Reshaping a nanobody against a Xanthomarina prophage protein

The binder covers a surface of the target, a prophage protein from Xanthomarina, where a helix runs into a short loop beside several strands. The loop offers backbone hydrogen bonds and an acidic side chain, while the strands present aromatic and other hydrophobic groups.

Target sequence: MKNLICSLKGHDFKITRRVTDYVNEYQCVQCKKQMSTNENGALTPLTQKQKEINSVLNYIHRKKKRKAAQLTTNY

Starting nanobody: QVQLQESGGGLVQAGGSLTLSCAVSGLISSIYDVGWFRQAPGKEREFVAAIRWSGGSTYYTDSVKGRFTISRDNAKNTVFLQMNSLKPEDTAVYYCAAALIKLGPRNFNPVMFDYWGQGTQVTVSS

A model of the two together, with the target as the first chain:
Amino acid sequence: MKNLICSLKGHDFKITRRVTDYVNEYQCVQCKKQMSTNENGALTPLTQKQKEINSVLNYIHRKKKRKAAQLTTNY
Amino acid sequence: QVQLQESGGGLVQAGGSLTLSCAVSGLISSIYDVGWFRQAPGKEREFVAAIRWSGGSTYYTDSVKGRFTISRDNAKNTVFLQMNSLKPEDTAVYYCAAALIKLGPRNFNPVMFDYWGQGTQVTVSS
């Protein structure tokens, strides 16, 4: 039953996590299907493997943002 | 695995009409939606119209409703965009795109489309 809306009208994806500037995680608000963009910009299922990749990407992304902020605060 | 090729672009006077074509080939059975997008210089690619591959439901952005019609020729796997009452603000490169996921109308945005054509230029002079 919860997939009927998606099969009739299509999915309604919302961003659930911004992993990097280019990689996001998505979830359908109707059926809860999860997707992610990958490093090439393509949309793919949010598998456990992709979650692990995204965790590494997010860690590197956050580390780079903190280093860049430190370099710009020396004024 | 899906190939899309646009044709039919060109120069047209304001108020005129133009028909774009999108030839679809490859793994056609995997397609749920085909859409037209456009990109004017310095702007982001934006949704114009889409057709549901099965059942033929059509969707349009507000600025083109009543002027543009999307249709499909099932025998030739070709999608058409009939553009009437063209305005200078319709000037853009028009892209055909295919989605492998069935999308609700709120998700007709570029990131959700998997395969893209090369684009065709439409120029509307005043």
């Amino acid at each position: 039953m919860k997939n009927l809306i998606c099969s009739l009208k299509g999915h309604d994806f919302k961003i659930t996590r911004r992993v990097t500037d280019y990689v996001n995680e998505y979830q359908c608000v109707q059926c809860k299907k999860q997707m992610s963009t990958n490093e090439n910009g393509a949309l793919t299922p949010l598998t456990q493997k992709q979650k692990e990749i995204n965790s590494v990407l997010n860690y590197i992304h956050r580390k780079k943002k903190r280093k860049a902020a430190q370099l710009t605060t020396n004024y | 695995q899906v190939q899309l090729q646009e044709s039919g672009g060109g120069l047209v006077q304001a108020g005129g009409s133009l028909t774009l074509s999108c030839a679809v080939s490859g793994l056609i059975s995997s397609i749920y939606d085909v859409g037209w997008f456009r990109q004017a210089p310095g702007k982001e690619r934006e949704f114009v119209a889409a057709i549901r591959w099965s059942g033929g439901s059509t969707y349009y952005t507000d600025s083109v409703k009543g002027r543009f019609t999307i249709s499909r020729d099932n025998a030739k796997n070709t999608v058409f965009l009939q553009m009437n009452s063209l305005k200078p603000e319709d000037t853009a490169v028009y892209y055909c795109a295919a989605a492998l996921i069935k999308l609700g109308p709120r998700n007709f945005n570029p990131v959700m489309f998997d395969y893209w054509g090369q684009g065709t230029q439409v120029t509307v002079s005043s």

All structures and outcomes here are computed by a structural model, so they are plausible predictions that no measurement has confirmed. Numbering is sequential along each chain rather than by an antibody scheme. Target residues are labelled as such, and all others belong to the binder, in its CDR3 loop unless stated otherwise. The starting design is the first running best.

1. Q: K102 lies against target S7 and G10 and hydrogen-bonds to the backbone of target S7 and H11. N107 rests on target D12 and F13, bonding to the latter's backbone. Would the K102R, N107V variant bind more weakly than the running best, or more strongly? A: Far more weakly, the model predicts. No reliable bound arrangement emerges. Valine cannot make asparagine's side-chain hydrogen bonds, which may matter, but the two changes cannot be separated.

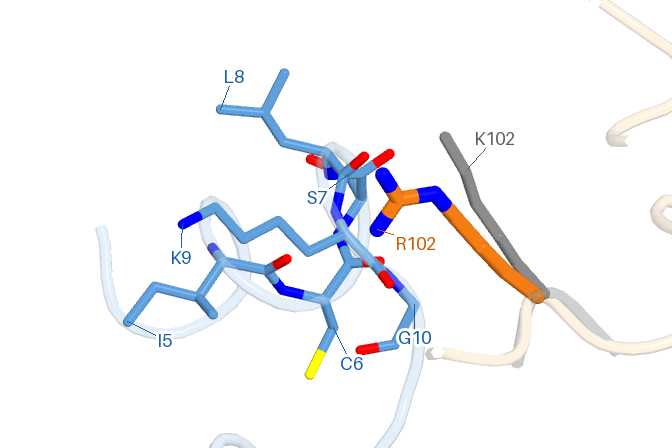
K102R overlaid on the earlier design's pose, with the old side chain gray, the new one orange and target residues I5 to G10 blue. The close-ups each come from a single predicted structure, whose polar contacts are dashed; a bond that most other predictions lack is treated as absent in the text.

2. Q: Following N107D alone, at that same contact with target D12 and F13, how does the binder compare with the running best? A: It is predicted to bind far worse, and the model cannot place it with confidence. Aspartate probably suffers both from repulsion by target D12 and from lacking an amide to donate a hydrogen bond.

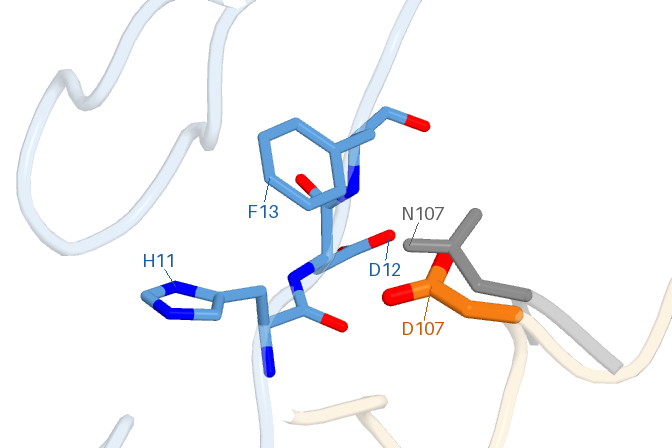
N107D overlaid on the earlier pose, beside target H11, D12 and F13.

3. Q: V111 only grazes target Y26, T37 and L43, while K102 sits at the end of the target helix. Would you keep the K102R, V111A variant or drop it? A: Drop it; predicted binding suffers badly. No dependable complex forms in the model, leaving no contacts to show which change is responsible.

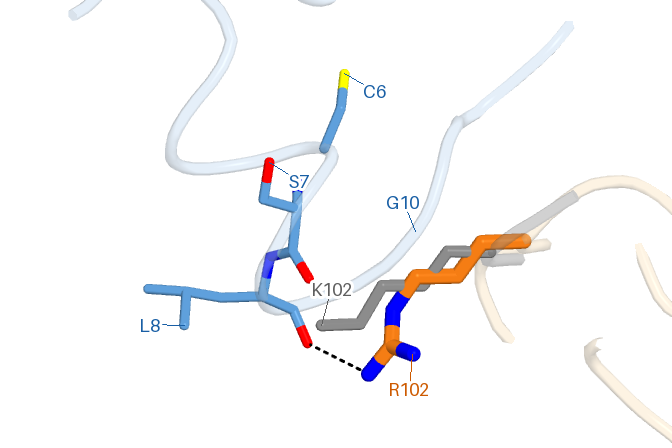
K102R beside target C6, S7, L8 and G10.

4. Q: I101 presses against target H11 and M35, next to K102 on the helix end. Will the target be bound less tightly after I101A and K102R? A: Yes, far less tightly in the prediction, with no clear binding position. Alanine may leave a hydrophobic space unfilled, although its effect is not isolated.

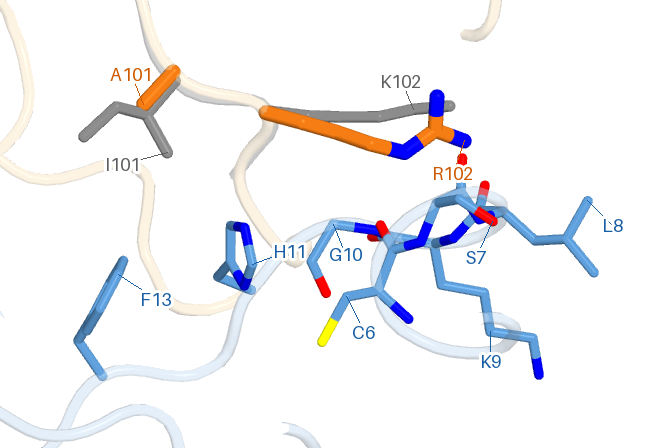
I101A and K102R overlaid on the earlier pose, with target C6 to H11 and F13.

5. Q: D114 makes only glancing contact with target L43. Would the D114G variant bind more weakly than the running best, or more strongly? A: More strongly, the model predicts, and it becomes the running best. G114 has no lasting contact itself, but I101 now also reaches target F13 and K33, and L103 settles against target F13. Removing a charge near a hydrophobic patch, or freeing the backbone, may let the loop sit better.

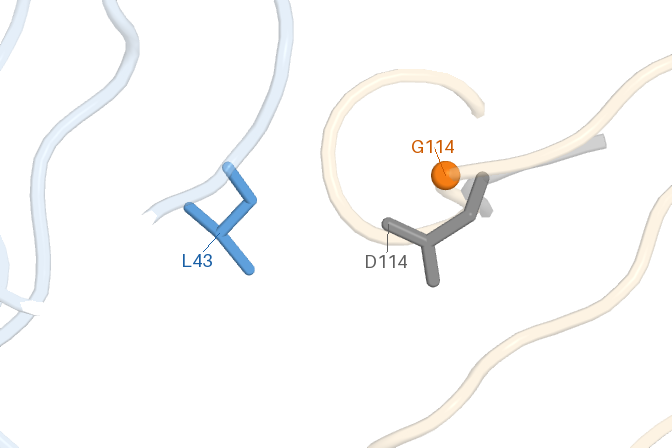
D114G near target L43.

6. Q: K102 holds the helix end, L103 leans on target F13, and G104 shares a backbone hydrogen bond with target H11. Following K102R, L103T and G104E, how does the binder compare with the running best? A: Its computed binding is far worse, with no convincing placement. Less hydrophobic bulk at 103 or a new acid near target D12 could each contribute.

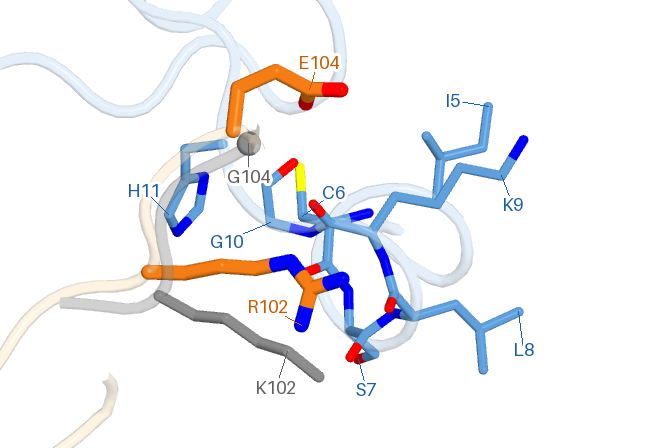
K102R and G104E overlaid on the earlier pose, with target I5 to H11.

7. Q: L103 and G104 meet target F13 and H11 respectively, and V111 skims target Y26, T37, G41 and L43. Would you keep the L103M, G104S, V111S variant or drop it? A: Drop it; binding is expected to suffer. S104 preserves the backbone bond, but M103 leaves target F13 and only brushes target K9, G10 and H11. S111 lightly touches target Y26 and L43. The loop may fit less well, though no single change can be blamed.

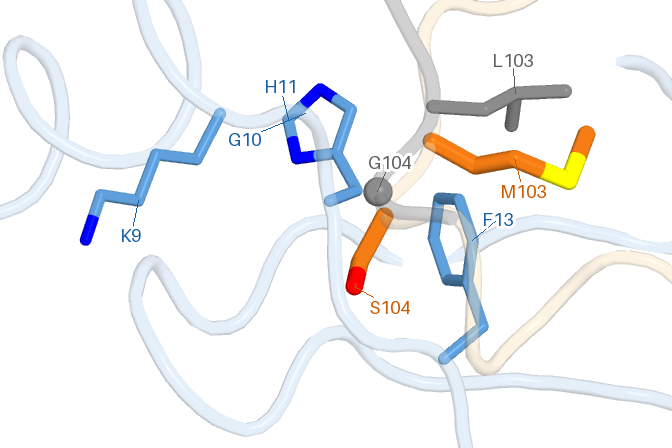
L103M and G104S with target K9, G10, H11 and F13.

8. Q: Will the target be bound less tightly after L103W, which replaces the leucine lying against target F13? A: Yes, far less tightly, according to the model, which finds no trustworthy pose. Tryptophan is probably too bulky for the space beside the target loop.

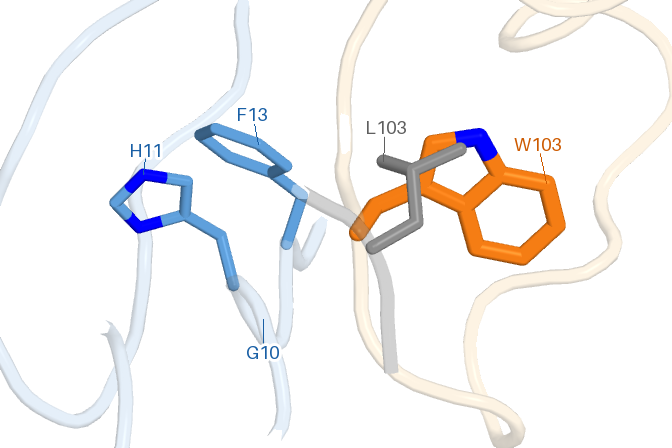
L103W with target G10, H11 and F13.

9. Q: I101 nestles among target H11, F13, K33 and M35. R106 forms a salt bridge with target D12, though it is also near the positive target K14. Would the I101V, R106A variant bind more weakly than the running best, or more strongly? A: More weakly, by prediction. V101 retains only its packing against target F13, and A106 makes no stable contact. Either the reduced packing or the missing salt bridge could account for the decline.

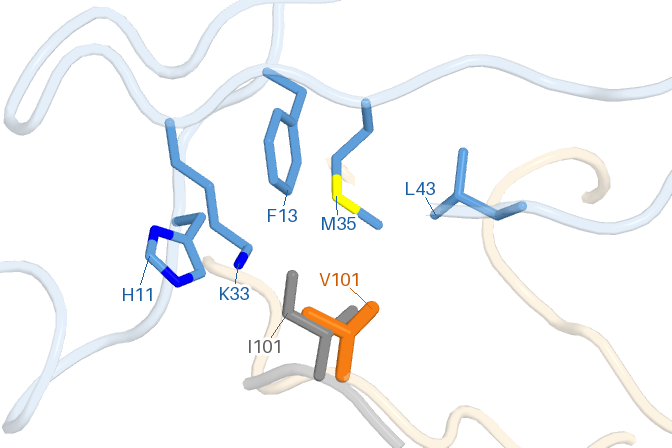
I101V with target H11, F13, K33, M35 and L43.

10. Q: Following L103I, which moves the branch point of a side chain resting on target F13, how does the binder compare with the running best? A: It is modelled to bind worse. I103 merely grazes target K9, G10 and H11, and I101 loses its packing with target H11, F13 and K33. New hydrogen bonds join R52 in CDR2 to the backbone of target K9, and N107 to target D12. Branching next to the backbone may shift the loop, at a cost these bonds do not repay.

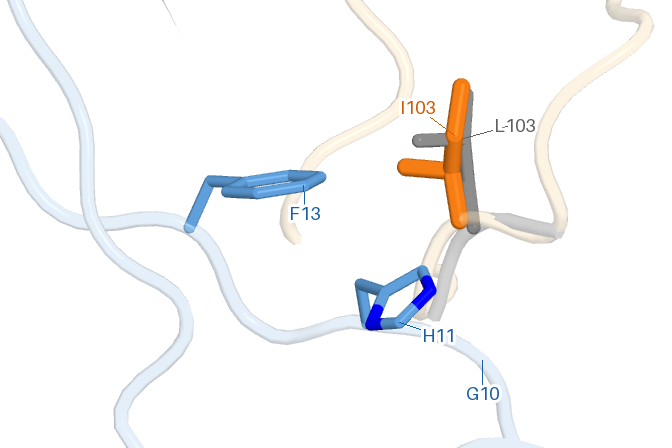
L103I with target G10, H11 and F13.

11. Q: N107 lies on target D12 and F13 and bonds to the latter's backbone. Would you keep the N107T variant or drop it? A: Drop it; predicted binding falls. Yet T107 still rests on target F13 and hydrogen-bonds to target D12 and the backbone of target H11 and F13. The contacts do not explain the loss.

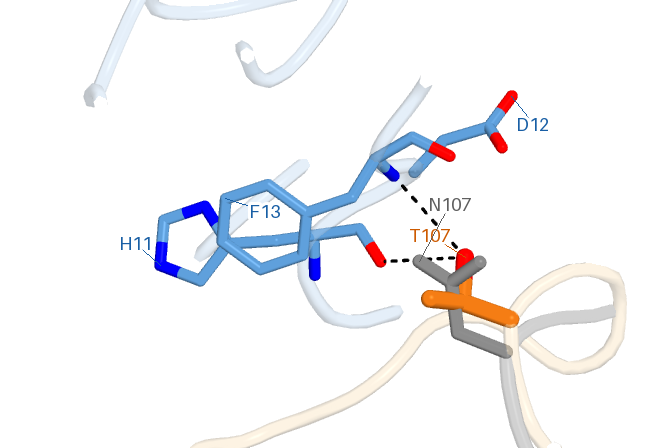
N107T with target H11, D12 and F13.

12. Q: R52 in CDR2 just reaches target L8 and K9, while I101 sits among target H11, F13, K33 and M35. Will the target be bound less tightly after R52Y and I101L? A: No, more tightly in the model, and both changes join D114G in the running best. Y52 hydrogen-bonds to the backbone of target K9, and L101 keeps isoleucine's partners. The gain might come from that bond, from removing a positive charge near target K9, or from leucine's shape.

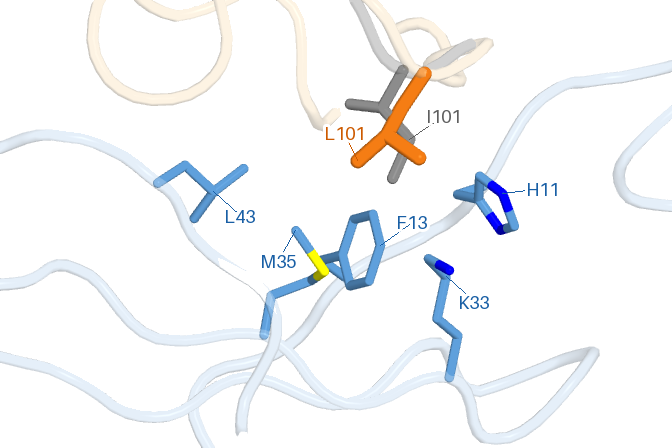
I101L with target H11, F13, K33, M35 and L43.

13. Q: L101 fills that same site, and K102 now bonds to the backbone of target S7, L8 and H11. Would the L101A, K102R variant bind more weakly than the running best, or more strongly? A: Far more weakly is the prediction, with no settled pose. As in trial 4, losing hydrophobic bulk at 101 is a plausible cause, but again it comes paired with another change.

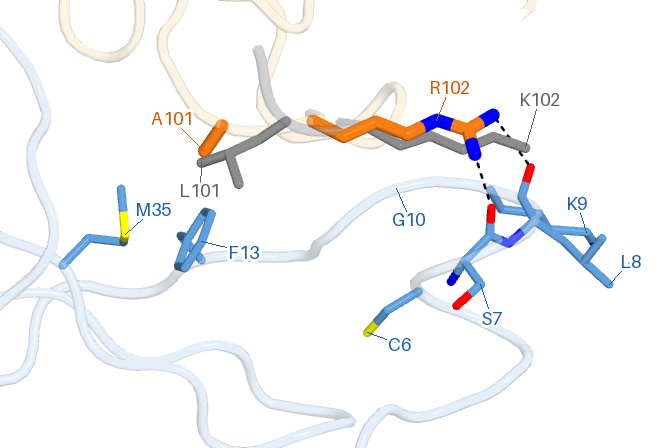
L101A and K102R with target C6 to G10, F13 and M35.

14. Q: Besides making those backbone bonds, K102 lies along target S7 and G10. Following K102Y, how does the binder compare with the running best? A: It is expected to bind far worse and cannot be placed reliably. The exposed carbonyls at a helix end probably suit a flexible, positive hydrogen-bond donor better than a rigid, neutral ring.

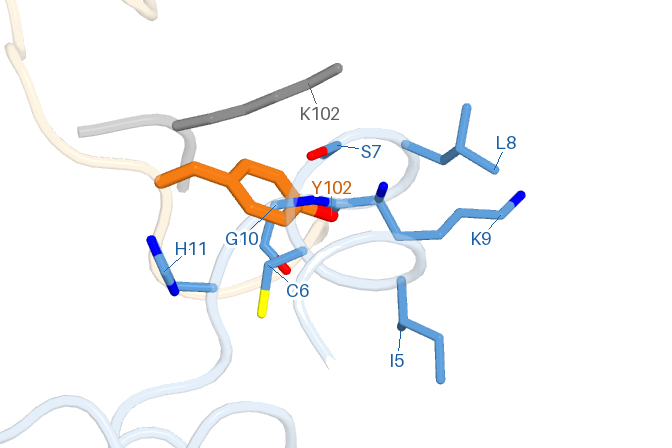
K102Y overlaid on the earlier pose, with target I5 to H11.

15. Q: L100 and G114 have no consistent target contact, while K102 caps the target helix. Would you keep the L100Y, K102R, G114S variant or drop it? A: Keep it; predicted binding improves, making this the running best. Y100 lies against target M35 and hydrogen-bonds to the backbone of target L43. R102 keeps the contacts with target L8, G10 and H11, though not S7, and S114 makes no lasting contact. Y52 loses its bond to target K9, and L103 its packing against target F13. Tyrosine's added contacts may drive the gain, but no trial isolates them. Arginine at 102 is evidently tolerated here, so its earlier showings probably depend on the surrounding sequence.

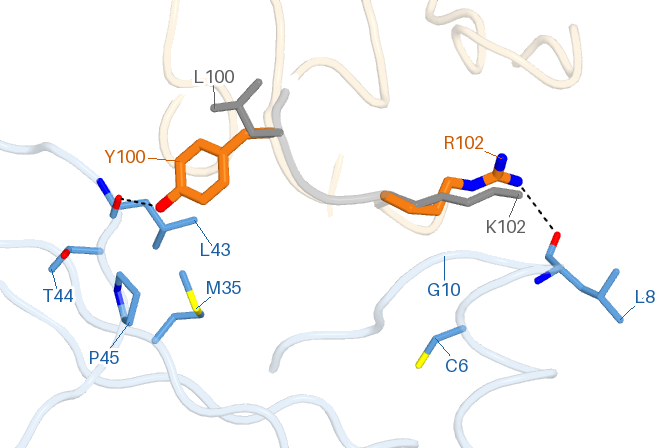
L100Y and K102R with target C6, L8, G10, M35 and L43 to P45.

16. Q: G55 in CDR2 has no regular contact with the target. Will the target be bound less tightly after G55Y? A: No, about equally tightly by prediction, and the running best stands. Y55 finds no steady partner either, so this position probably lies outside the interface.

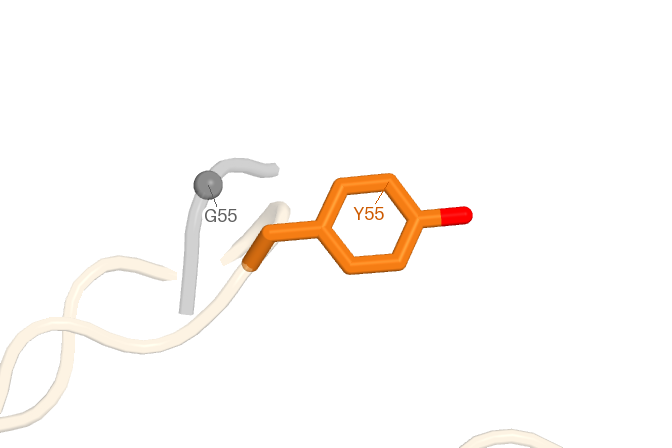
G55Y, with no target residue near enough to be drawn.

17. Q: L103 now only skims target K9, G10, H11 and F13. Would the L103K variant bind more weakly than the running best, or more strongly? A: Far more weakly, the model predicts, and no credible pose remains. A positive charge may be unwelcome near target K9, or leucine may help shape the binder's loop. Light contact does not always mean a position is free to change.

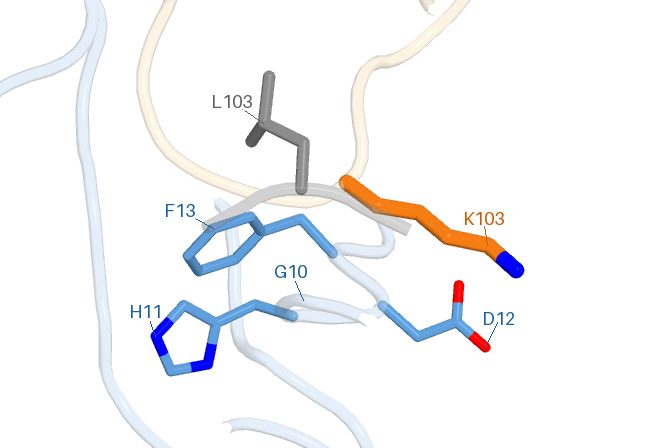
L103K with target G10, H11, D12 and F13.

The best design overall comes from trial 15 and carries R52Y, L100Y, I101L, K102R and D114S relative to the start. It is predicted to bind far better than the starting nanobody, with moderate confidence in the modelled interface.

Final sequence: QVQLQESGGGLVQAGGSLTLSCAVSGLISSIYDVGWFRQAPGKEREFVAAIYWSGGSTYYTDSVKGRFTISRDNAKNTVFLQMNSLKPEDTAVYYCAAAYLRLGPRNFNPVMFSYWGQGTQVTVSS

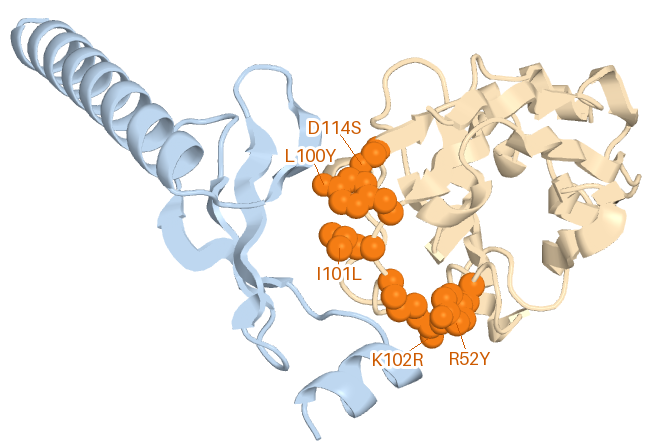
The whole final complex, with the target pale blue, the binder pale orange and side chains that differ from the start as orange spheres.

The predictions favor a binder whose CDR3 caps the target helix, pairs with the loop backbone and covers the hydrophobic face of the strands. At the helix end, 102 suits a long, positive side chain: lysine, or arginine in the final setting. The backbones of 102 and G104 bond to target H11, R106 pairs with target D12, and asparagine at 107 bonds to the backbone of target F13. On the strands, leucine or isoleucine at 101 covers target F13 and M35, tyrosine at 100 reaches target M35 and L43, and M112, never varied, rests on target F13, Y26 and L43.

The predictions also favor keeping leucine at 103 and a small, neutral residue at 114. They argue against tyrosine at 102, against tryptophan, isoleucine or lysine at 103, and against aspartate or threonine at 107. Shrinking 101 or removing the charge at 106 also looks unfavorable, though that evidence comes only from combined changes.